# Editing a minibinder against a Rhodobacterales phosphohistidine phosphatase

A proline on one of the target's helices marks this site, with aromatic side chains of the starting binder gathered around its ring. The target is a phosphohistidine phosphatase from Rhodobacterales, and the binder is a 66-residue helical miniprotein. Every structure here, like every gain, loss or tie, is a computational estimate rather than a measurement.

Target sequence: MTCTLILMRHAKSDWNHEDLSDHDRPLNPRGRDGSTAMGNWLRARGHVPDAALVSSAARTTETFQRLGFDVPVQFTTDLYLKSSDVMIGVLRKATAPTVLLVGHNPGIGDMAWRLCATQPAHPRYADYPTCATLVVRFNVDSWTKVGGHSGQPLDFAVPGDVM

Starting binder: KLPTAEELIEKFEKLLAKDPEEAMKGVLEYFKEIDKLRKKMSPEEIREWYEIYREVFRWVEKNLPG

The two are predicted to dock like this:
């Protein structure tokens, strides 16, 4: 058994909502289209999660919903604007073979760098834009055994690649 | 030039002394500004920023509500 992570930054959000908290700030139209496109890309490439871990924020929740996967999902504040250390801790509690994690920068980008044994060559990997998605495999039989710099990147895309 | 973690924390501590909501707004505005700069940063600069980010965010998790 191997562990596979699909690591996604939420889609493009709307900054024109002064009446909403950051937690409740929604996606914009481009972000909604990007979410749908990335869900289609994941399915076309055979990257289908068995379960999801999603930050409780409105923008991460809607990103996940628009991906269109019908899988067990945990929405948690433990992924909302947290350090990569905290988010890796959340990941290590998972039990499904393939886990989708939807979160926020800079933590998501930092998490990708820390987990990959080699870094994808994609020109947008380093800056990890909205809805950027890494697929990385760990040759371990439990998420508790995932170590730094141990994952093999299988795929990486951004909405611009697929729209 | 990227500020040090100490410089950022000092800025946010001054805002926190006035109002926790102002401190949170300052942190969120800073993340928004940095996200714009990431497109122009080298991979090495982004890695240096990740080290700064981890220190700042540890402060945020300890000192700000939520």
């Amino acid at each position: 058994m191997t562990c596979t992570l699909i690591l996604m930054r939420h889609a493009k959000s709307d900054w024109n909502h002064e009446d909403l908290s950051d937690h409740d700030r929604p996606l914009n139209p481009r972000g909604r289209d990007g979410s749908t496109a990335m869900g289609n890309w994941l399915r076309a490439r055979g990257h289908v999660p068995d379960a999801a871990l999603v930050s409780s924020a409105a923008r991460t929740t809607e990103t996940f919903q628009r991906l269109g996967f019908d899988v067990p999902v945990q929405f948690t504040t433990d992924l909302y604007l947290k350090s990569s250390d905290v988010m890796i801790g959340v990941l290590r509690k998972a039990t499904a073979p393939t886990v989708l994690l939807v979160g926020h920068n800079p933590g998501i980008g930092d998490m990708a760098w820390r987990l990959c044994a080699t870094q994808p060559a994609h020109p947008r990997y380093a800056d990890y834009p909205t809805c950027a998605t890494l697929v990385v495999r760990f040759n371990v039989d439990s998420w508790t055994k995932v170590g730094g710099h141990s994952g093999q990147p299988l795929d990486f895309a951004v909405p611009g690649d697929v729209m | 030039k990227l500020p040090t973690a100490e410089e950022l924390i000092e800025k946010f501590e001054k805002l926190l002394a006035k109002d926790p909501e102002e401190a949170m707004k300052g942190v969120l505005e800073y993340f928004k500004e940095i996200d714009k700069l990431r497109k122009k940063m080298s991979p090495e600069e982004i890695r240096e920023w990740y080290e700064i980010y981890r220190e700042v965010f540890r402060w945020v998790e300890k000192n700000l509500p939520g």

The proline is target Pro106, touched by binder Phe31, Trp49 and Tyr53. The binder's second helix also reaches target Arg9, Trp15, Asp22 and Asp127, while its third runs from target Ala126 past Asp110 to the Leu81–Ser83 loop. Each trial edits the best design so far, called the incumbent, and is judged against it. Edits always name binder residues.

## 1. Arg38Met

The binder bearing Arg38Met is predicted to engage the target more tightly than the starting design does. On helix 2, arginine lies against target Asp127 and hydrogen-bonds to its backbone. Methionine keeps only the packing, and elsewhere binder Phe31 and Tyr50 lose touch with target Pro106 and Trp113, respectively. Lost contacts do not explain a gain, but removing a positive charge near target Arg9 might. Met38 is carried forward.

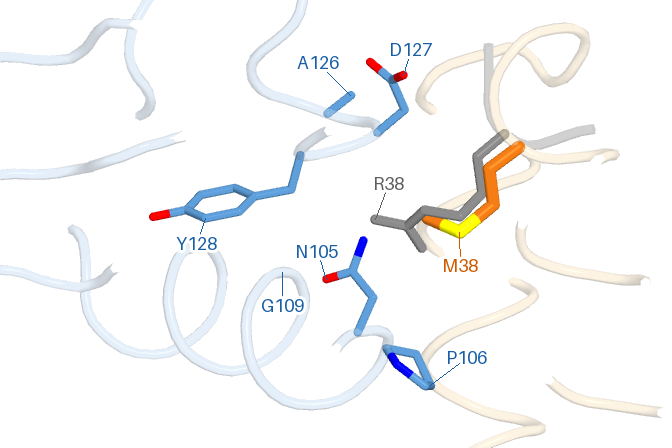
Arg38Met near target Ala126, Asp127 and Tyr128, with the old side chain gray, the new one orange and target residues blue. Here and below, any dashes link polar atoms that lie close in one sampled model; the text counts only contacts that most of the models share.

## 2. Tyr53Met

One would expect the Tyr53Met variant to bind more tightly than the incumbent. The helix 3 tyrosine hydrogen-bonds to the backbone of target Lys82 and Ser84 and touches Ser83, Pro106, Gly107 and Asp110. Methionine retains just Pro106, while binder Phe57 gains contact with that proline and binder Glu61 with target Lys82. A slimmer, flexible side chain may let its neighbors settle closer. Met53 is kept.

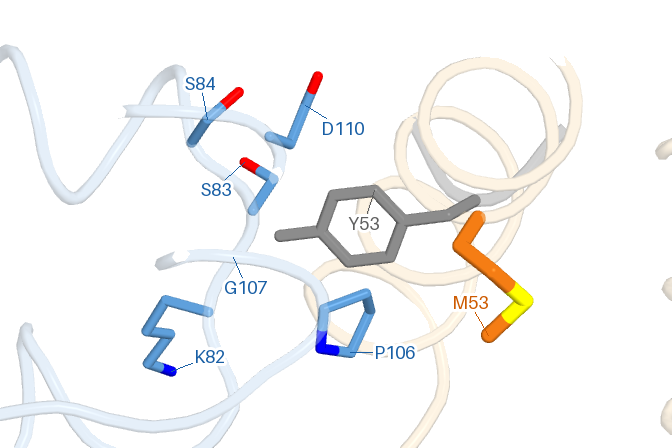
Tyr53Met among target Lys82, Ser83, Ser84, Pro106 and Asp110.

## 3. Glu61Phe

The binder with Glu61Phe should, by prediction, bind far less avidly than the incumbent. Glutamate rests against target Lys82 and hydrogen-bonds to both the backbone and side chain of Ser83. Phenylalanine cannot form those bonds, a plausible cause, although the variant has no reliable placement to inspect. Glu61 stays.

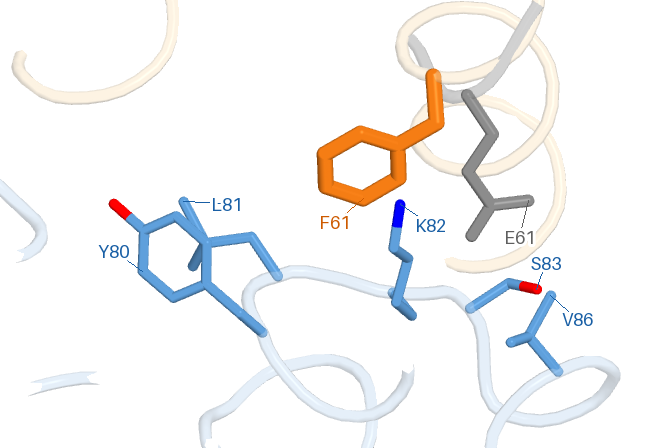
Glu61Phe laid onto the earlier design's pose, beside target Leu81, Lys82 and Ser83.

## 4. Leu16Lys + Met38Gln + Arg58Glu

Predicted affinity for the Leu16Lys + Met38Gln + Arg58Glu variant goes down sharply. Binder position 16 has no steady target contact in either form. Gln38 trades packing against target Asp127 for a hydrogen bond to its backbone. Glu58 replaces a salt bridge to target Asp85 with a close pairing of negative charges. That repulsion is a natural suspect, but the edits are not separated, and all are dropped.

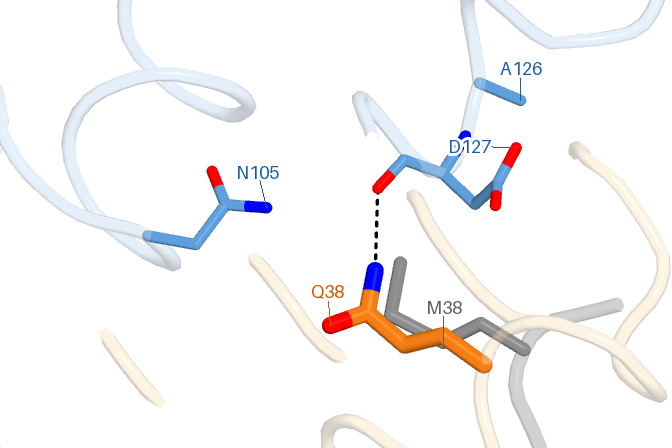
Met38Gln beside target Asn105, Ala126 and Asp127.

## 5. Arg54Tyr

After Arg54Tyr, the modelled binder holds on about as tightly as the incumbent does. Arginine forms a salt bridge with target Asp110 while lying against the like-charged Arg114. Tyrosine instead touches target Ser83 and Asp85, hydrogen-bonding to the latter. Binder Arg58 loses both its bridge to Asp85 and its proximity to Arg114. New contacts and reduced repulsion may offset the lost bridges. The incumbent stands.

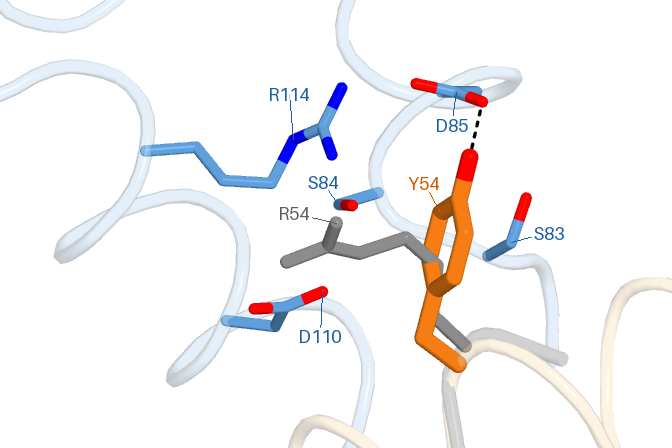
Arg54Tyr with target Ser83, Asp85, Asp110 and Arg114.

## 6. Ile46Tyr

With Ile46Tyr, affinity for the target is expected to decrease. Both side chains sit against target Ala126 and Asp127, but contacts disappear elsewhere: binder Leu28 with target Asp22, binder Met38 with target Asp127, and binder Glu61 with target Lys82. The larger ring may prop the binder slightly away from the surface. Ile46 stays.

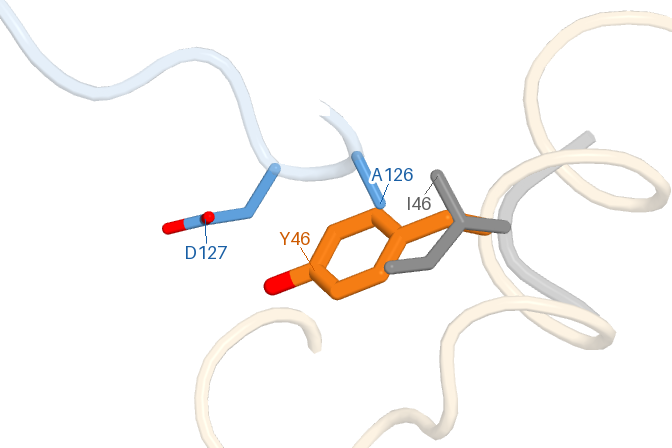
Ile46Tyr next to target Ala126 and Asp127.

## 7. Arg47Lys + Arg54Tyr + Arg58Ile

The binder bearing Arg47Lys + Arg54Tyr + Arg58Ile is computed to engage the target much less tightly than the incumbent does. Binder Arg47 lies against target Trp113, while Arg54 and Arg58 form salt bridges with target Asp110 and Asp85. The variant cannot be positioned with confidence. Since Arg54Tyr alone is neutral, the cost probably comes from the other edits or from the combination. None is kept.

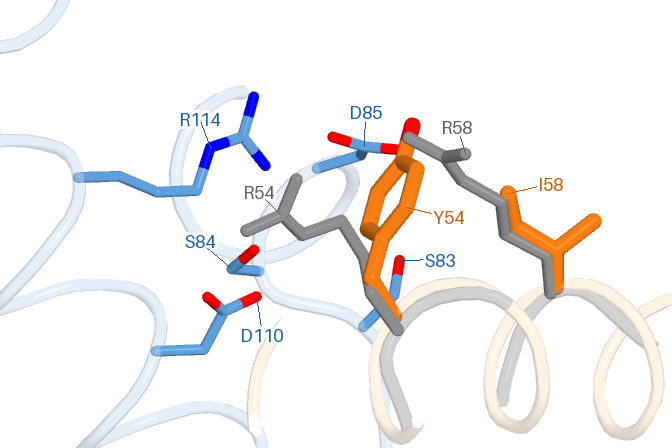
Arg54Tyr + Arg58Ile laid onto the earlier design's pose, near target Asp85, Asp110 and Arg114.

## 8. Pro43Ala + Arg54Lys + Glu61Ile

One would expect the Pro43Ala + Arg54Lys + Glu61Ile variant to bind far more weakly than the incumbent. Binder Pro43 only grazes target Ala126, and lysine preserves the charge at position 54. Isoleucine, however, cannot reproduce the hydrogen bonds from binder Glu61 to target Ser83. This echoes trial 3, but combined edits and an uncertain binding geometry leave the cause open. The set is discarded.

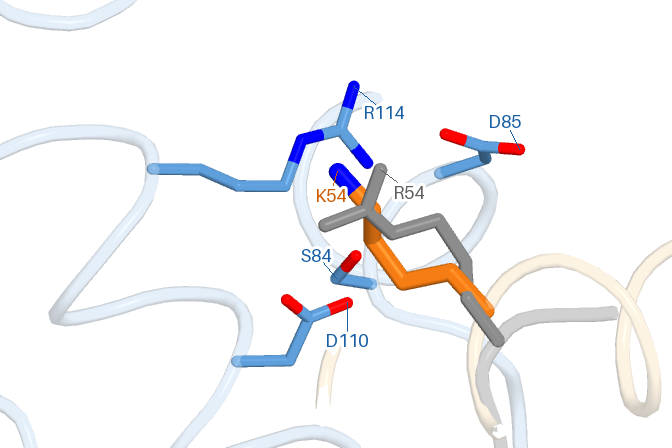
Arg54Lys superposed on the earlier design's pose, with target Asp85, Asp110 and Arg114.

## 9. Glu61Lys

The binder with Glu61Lys is predicted to bind much less avidly than the incumbent. Lysine cannot accept hydrogen bonds from target Ser83 as glutamate does, and it would bring positive charge toward target Lys82. No dependable complex emerges, so this is inference, but phenylalanine and isoleucine lack the same acceptor groups. Glu61 is retained.

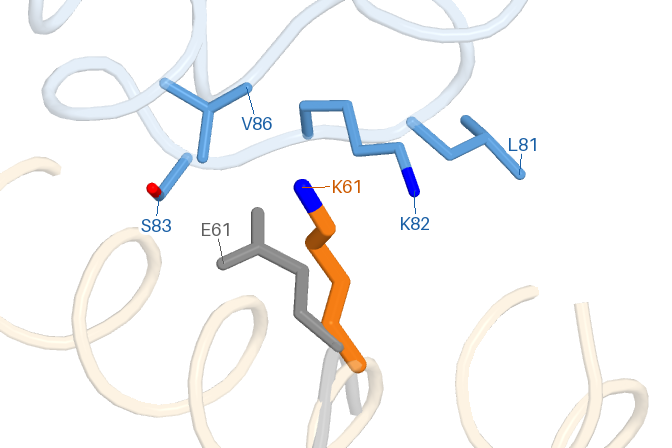
Glu61Lys laid onto the earlier design's pose, by target Lys82, Ser83 and Val86.

## 10. Arg54Leu

After Arg54Leu, the modelled binder holds on far more loosely than the incumbent does. The salt bridge to target Asp110 and the packing against Arg114 vanish, leucine merely brushes Asp110, and the binder shifts. Given that tyrosine is tolerated, this position seems to need reach and a polar tip more than charge itself. Arg54 stays.

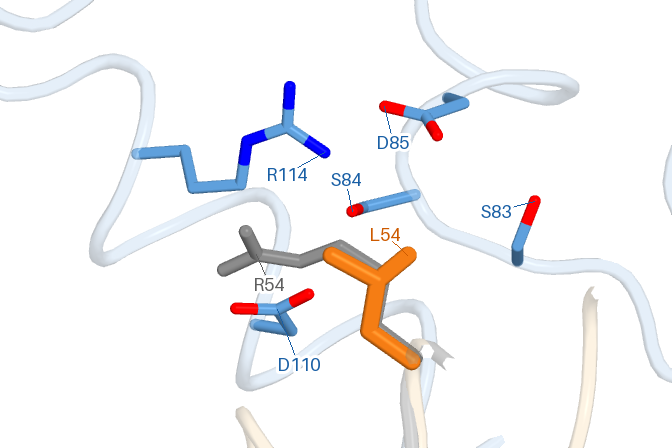
Arg54Leu with target Ser83, Asp85, Asp110 and Arg114.

## 11. Glu21Arg

Predicted affinity for the Glu21Arg variant goes down. Neither side chain at this helix 2 position makes a lasting contact with the target, so contacts do not explain the result. The charge reversal might affect the binder's own fold or its longer-range electrostatics. The edit is dropped.

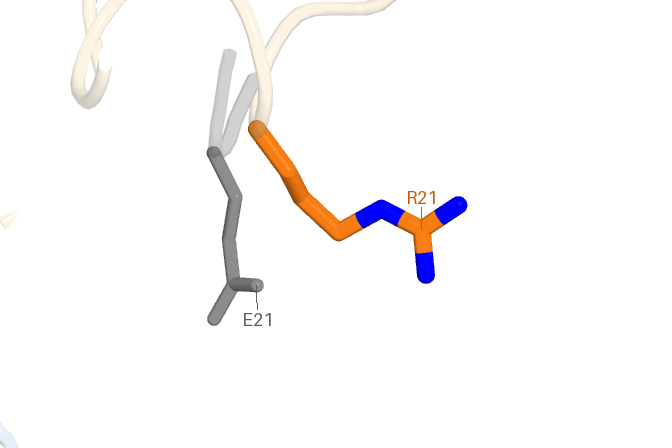
Glu21Arg, with no target residue near enough to be drawn.

## 12. Phe57Leu

With Phe57Leu, affinity is expected to increase greatly. Phenylalanine touches target Leu81, Ser83 and Pro106. Leucine keeps the latter two and exchanges Leu81 for Lys82, while binder Trp49 loses contact with Pro106. A compact, branched side chain may fit better between the target's loop and its proline, though these modest changes hardly account for the size of the gain. Leu57 joins the incumbent.

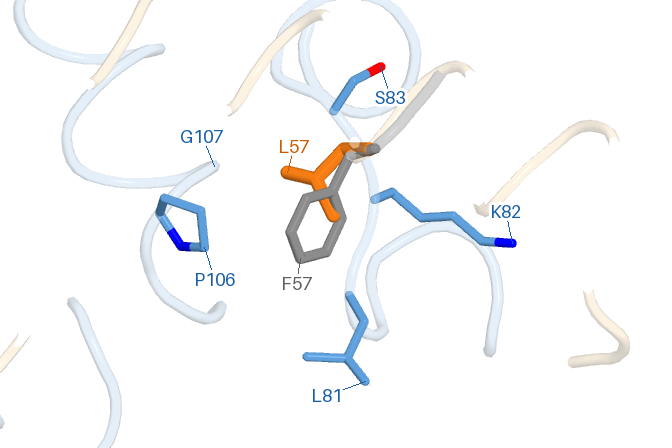
Phe57Leu among target Leu81, Lys82, Ser83 and Pro106.

## 13. Lys32Ala + Asp35Ala + Arg54Glu

The binder bearing Lys32Ala + Asp35Ala + Arg54Glu is predicted to engage the target far less tightly than the incumbent does. The alanines remove a lysine that rests on target Trp15 and an aspartate that pairs with target Arg9. Glu54 would face target Asp110 with a like charge. Any of these could hurt, and the variant yields no trustworthy arrangement. All are discarded.

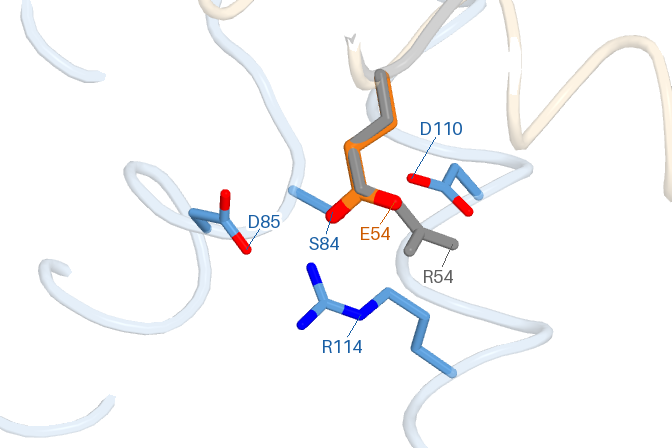
Arg54Glu superposed on the earlier design's pose, near target Asp85, Asp110 and Arg114.

## 14. Met38Arg

One would expect the Met38Arg variant to bind more weakly than the incumbent. Arginine recovers its hydrogen bond to the backbone of target Asp127, and binder Trp49 again touches target Pro106. However, the restored charge sits close to target Arg9. Together with trial 1, this suggests that the repulsion outweighs the hydrogen bond. Met38 remains.

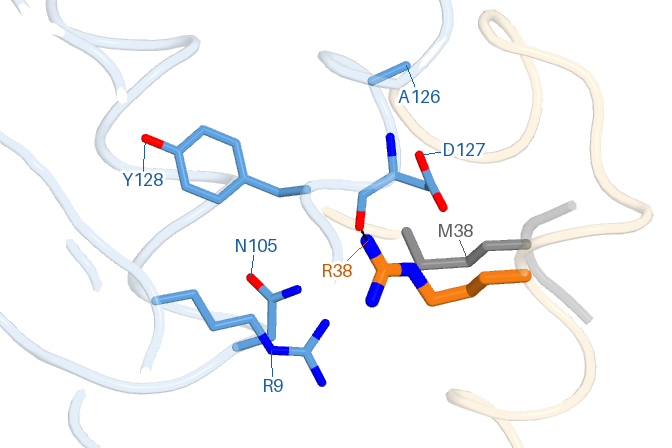
Met38Arg with target Arg9, Asn105 and Asp127.

## 15. Ile46Asn

The binder with Ile46Asn should, by prediction, bind about as avidly as the incumbent. Asparagine preserves the contacts with target Ala126 and Asp127, and binder Arg54 adds packing against target Asp110. Set beside the tyrosine of trial 6, this suggests that size matters more than polarity here. The incumbent keeps Ile46.

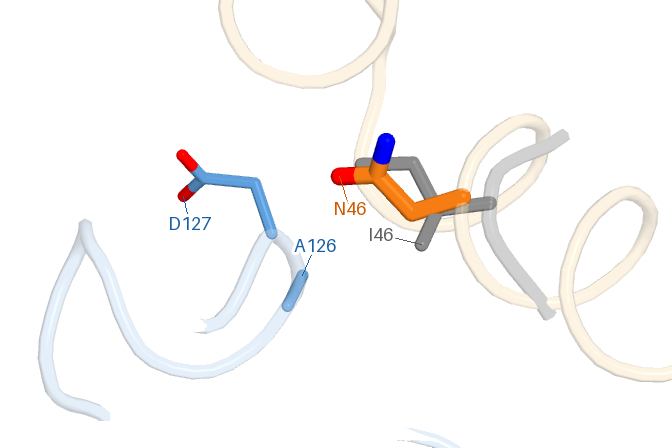
Ile46Asn beside target Ala126 and Asp127.

## 16. Phe31Leu + Trp49Tyr + Gly66Gln

After Phe31Leu + Trp49Tyr + Gly66Gln, the modelled binder holds on more tightly than the incumbent does. Leu31 maintains phenylalanine's contact with target Pro106, and Tyr49 reaches that proline where tryptophan has no steady contact. The binder's terminal residue only skims target Lys82 in either form. Better packing around the proline is plausible, but no single edit can take the credit. All three are carried forward.

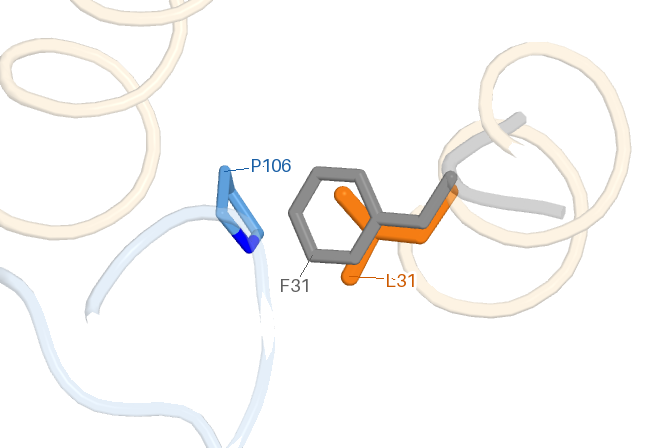
Phe31Leu next to target Pro106.

## 17. Arg47Met

Predicted affinity for the Arg47Met variant falls steeply. Arginine lies against target Trp113, whereas methionine finds no steady partner and the binder adopts a different pose. Attraction between the positive guanidinium group and the indole ring may help orient helix 3. Arg47 stays.

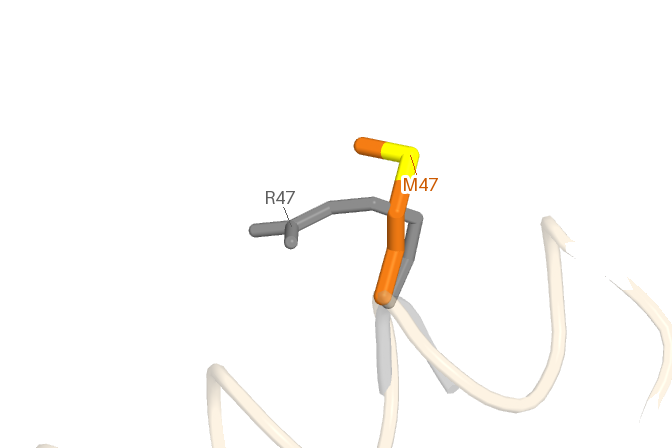
Arg47Met with the old binder laid onto the new pose and no target residue close enough to be drawn.

## 18. Leu28Asp + Glu51Lys + Leu57Met

With Leu28Asp + Glu51Lys + Leu57Met, affinity is expected to decrease. Asp28 still touches target Asp22 but now sets one negative charge against another. Binder position 51 has no steady target contact before or after. Met57 keeps target Ser83 and Pro106 and adds Leu81. Repulsion at position 28 is a likely contributor, though it is not isolated. The incumbent is unchanged.

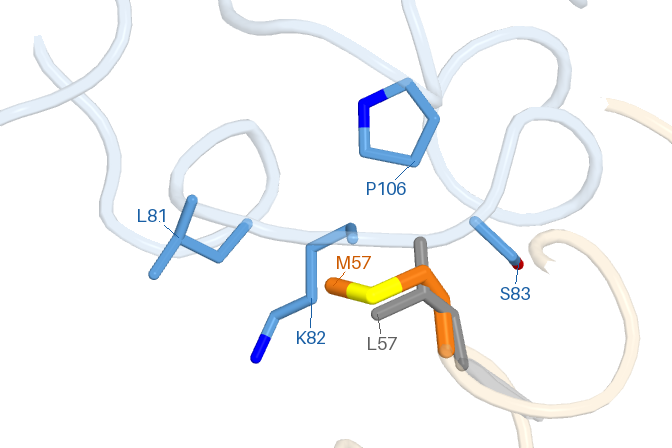
Leu57Met among target Leu81, Lys82, Ser83 and Pro106.

## The best design of the series

The top-ranked design comes from trial 16 and carries Phe31Leu + Arg38Met + Trp49Tyr + Tyr53Met + Phe57Leu + Gly66Gln. It is predicted to bind far more tightly than the start, and its interface is modelled with confidence.

Final binder: KLPTAEELIEKFEKLLAKDPEEAMKGVLEYLKEIDKLMKKMSPEEIREYYEIMREVLRWVEKNLPQ

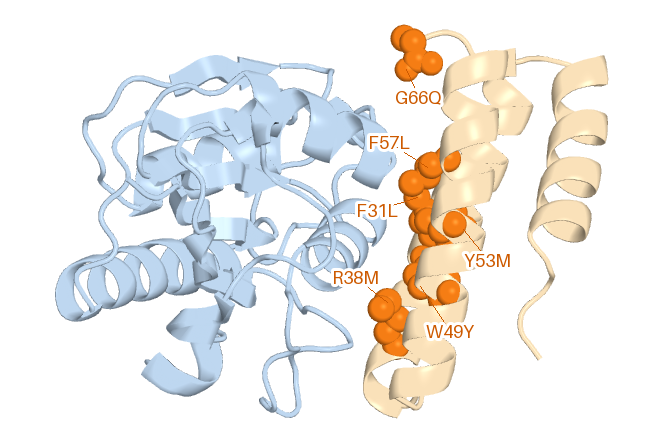
The whole final complex, with the target pale blue, the binder pale orange and side chains that differ from the start as orange spheres.

## What this target wants from a binder

The predictions favor moderately sized, largely nonpolar side chains around target Pro106, which meets binder Leu31, Tyr49, Tyr50, Met53 and Leu57. Methionine at 53 and especially leucine at 57 each outperform an aromatic ring, while the edits at 31 and 49 are supported only as part of a group. Near target Asp127, they favor neutral methionine over arginine at binder position 38, and isoleucine or asparagine over bulky tyrosine at 46.

Around that center, single edits point to glutamate at 61 for target Ser83, arginine at 47 for target Trp113, and a long side chain with a polar tip at 54, either arginine for target Asp110 or tyrosine for target Asp85. Binder Leu28, Lys32, Asp35 and Arg58 meet target Asp22, Trp15, Arg9 and Asp85, respectively, and look worth preserving, although they are changed only in combinations.

The predictions disfavor removing the hydrogen-bond acceptor at 61, placing a purely nonpolar side chain at 47 or 54 and, less certainly, setting acidic residues opposite target Asp22 or Asp85. Even away from the interface, a charge reversal such as Glu21Arg can lower predicted affinity.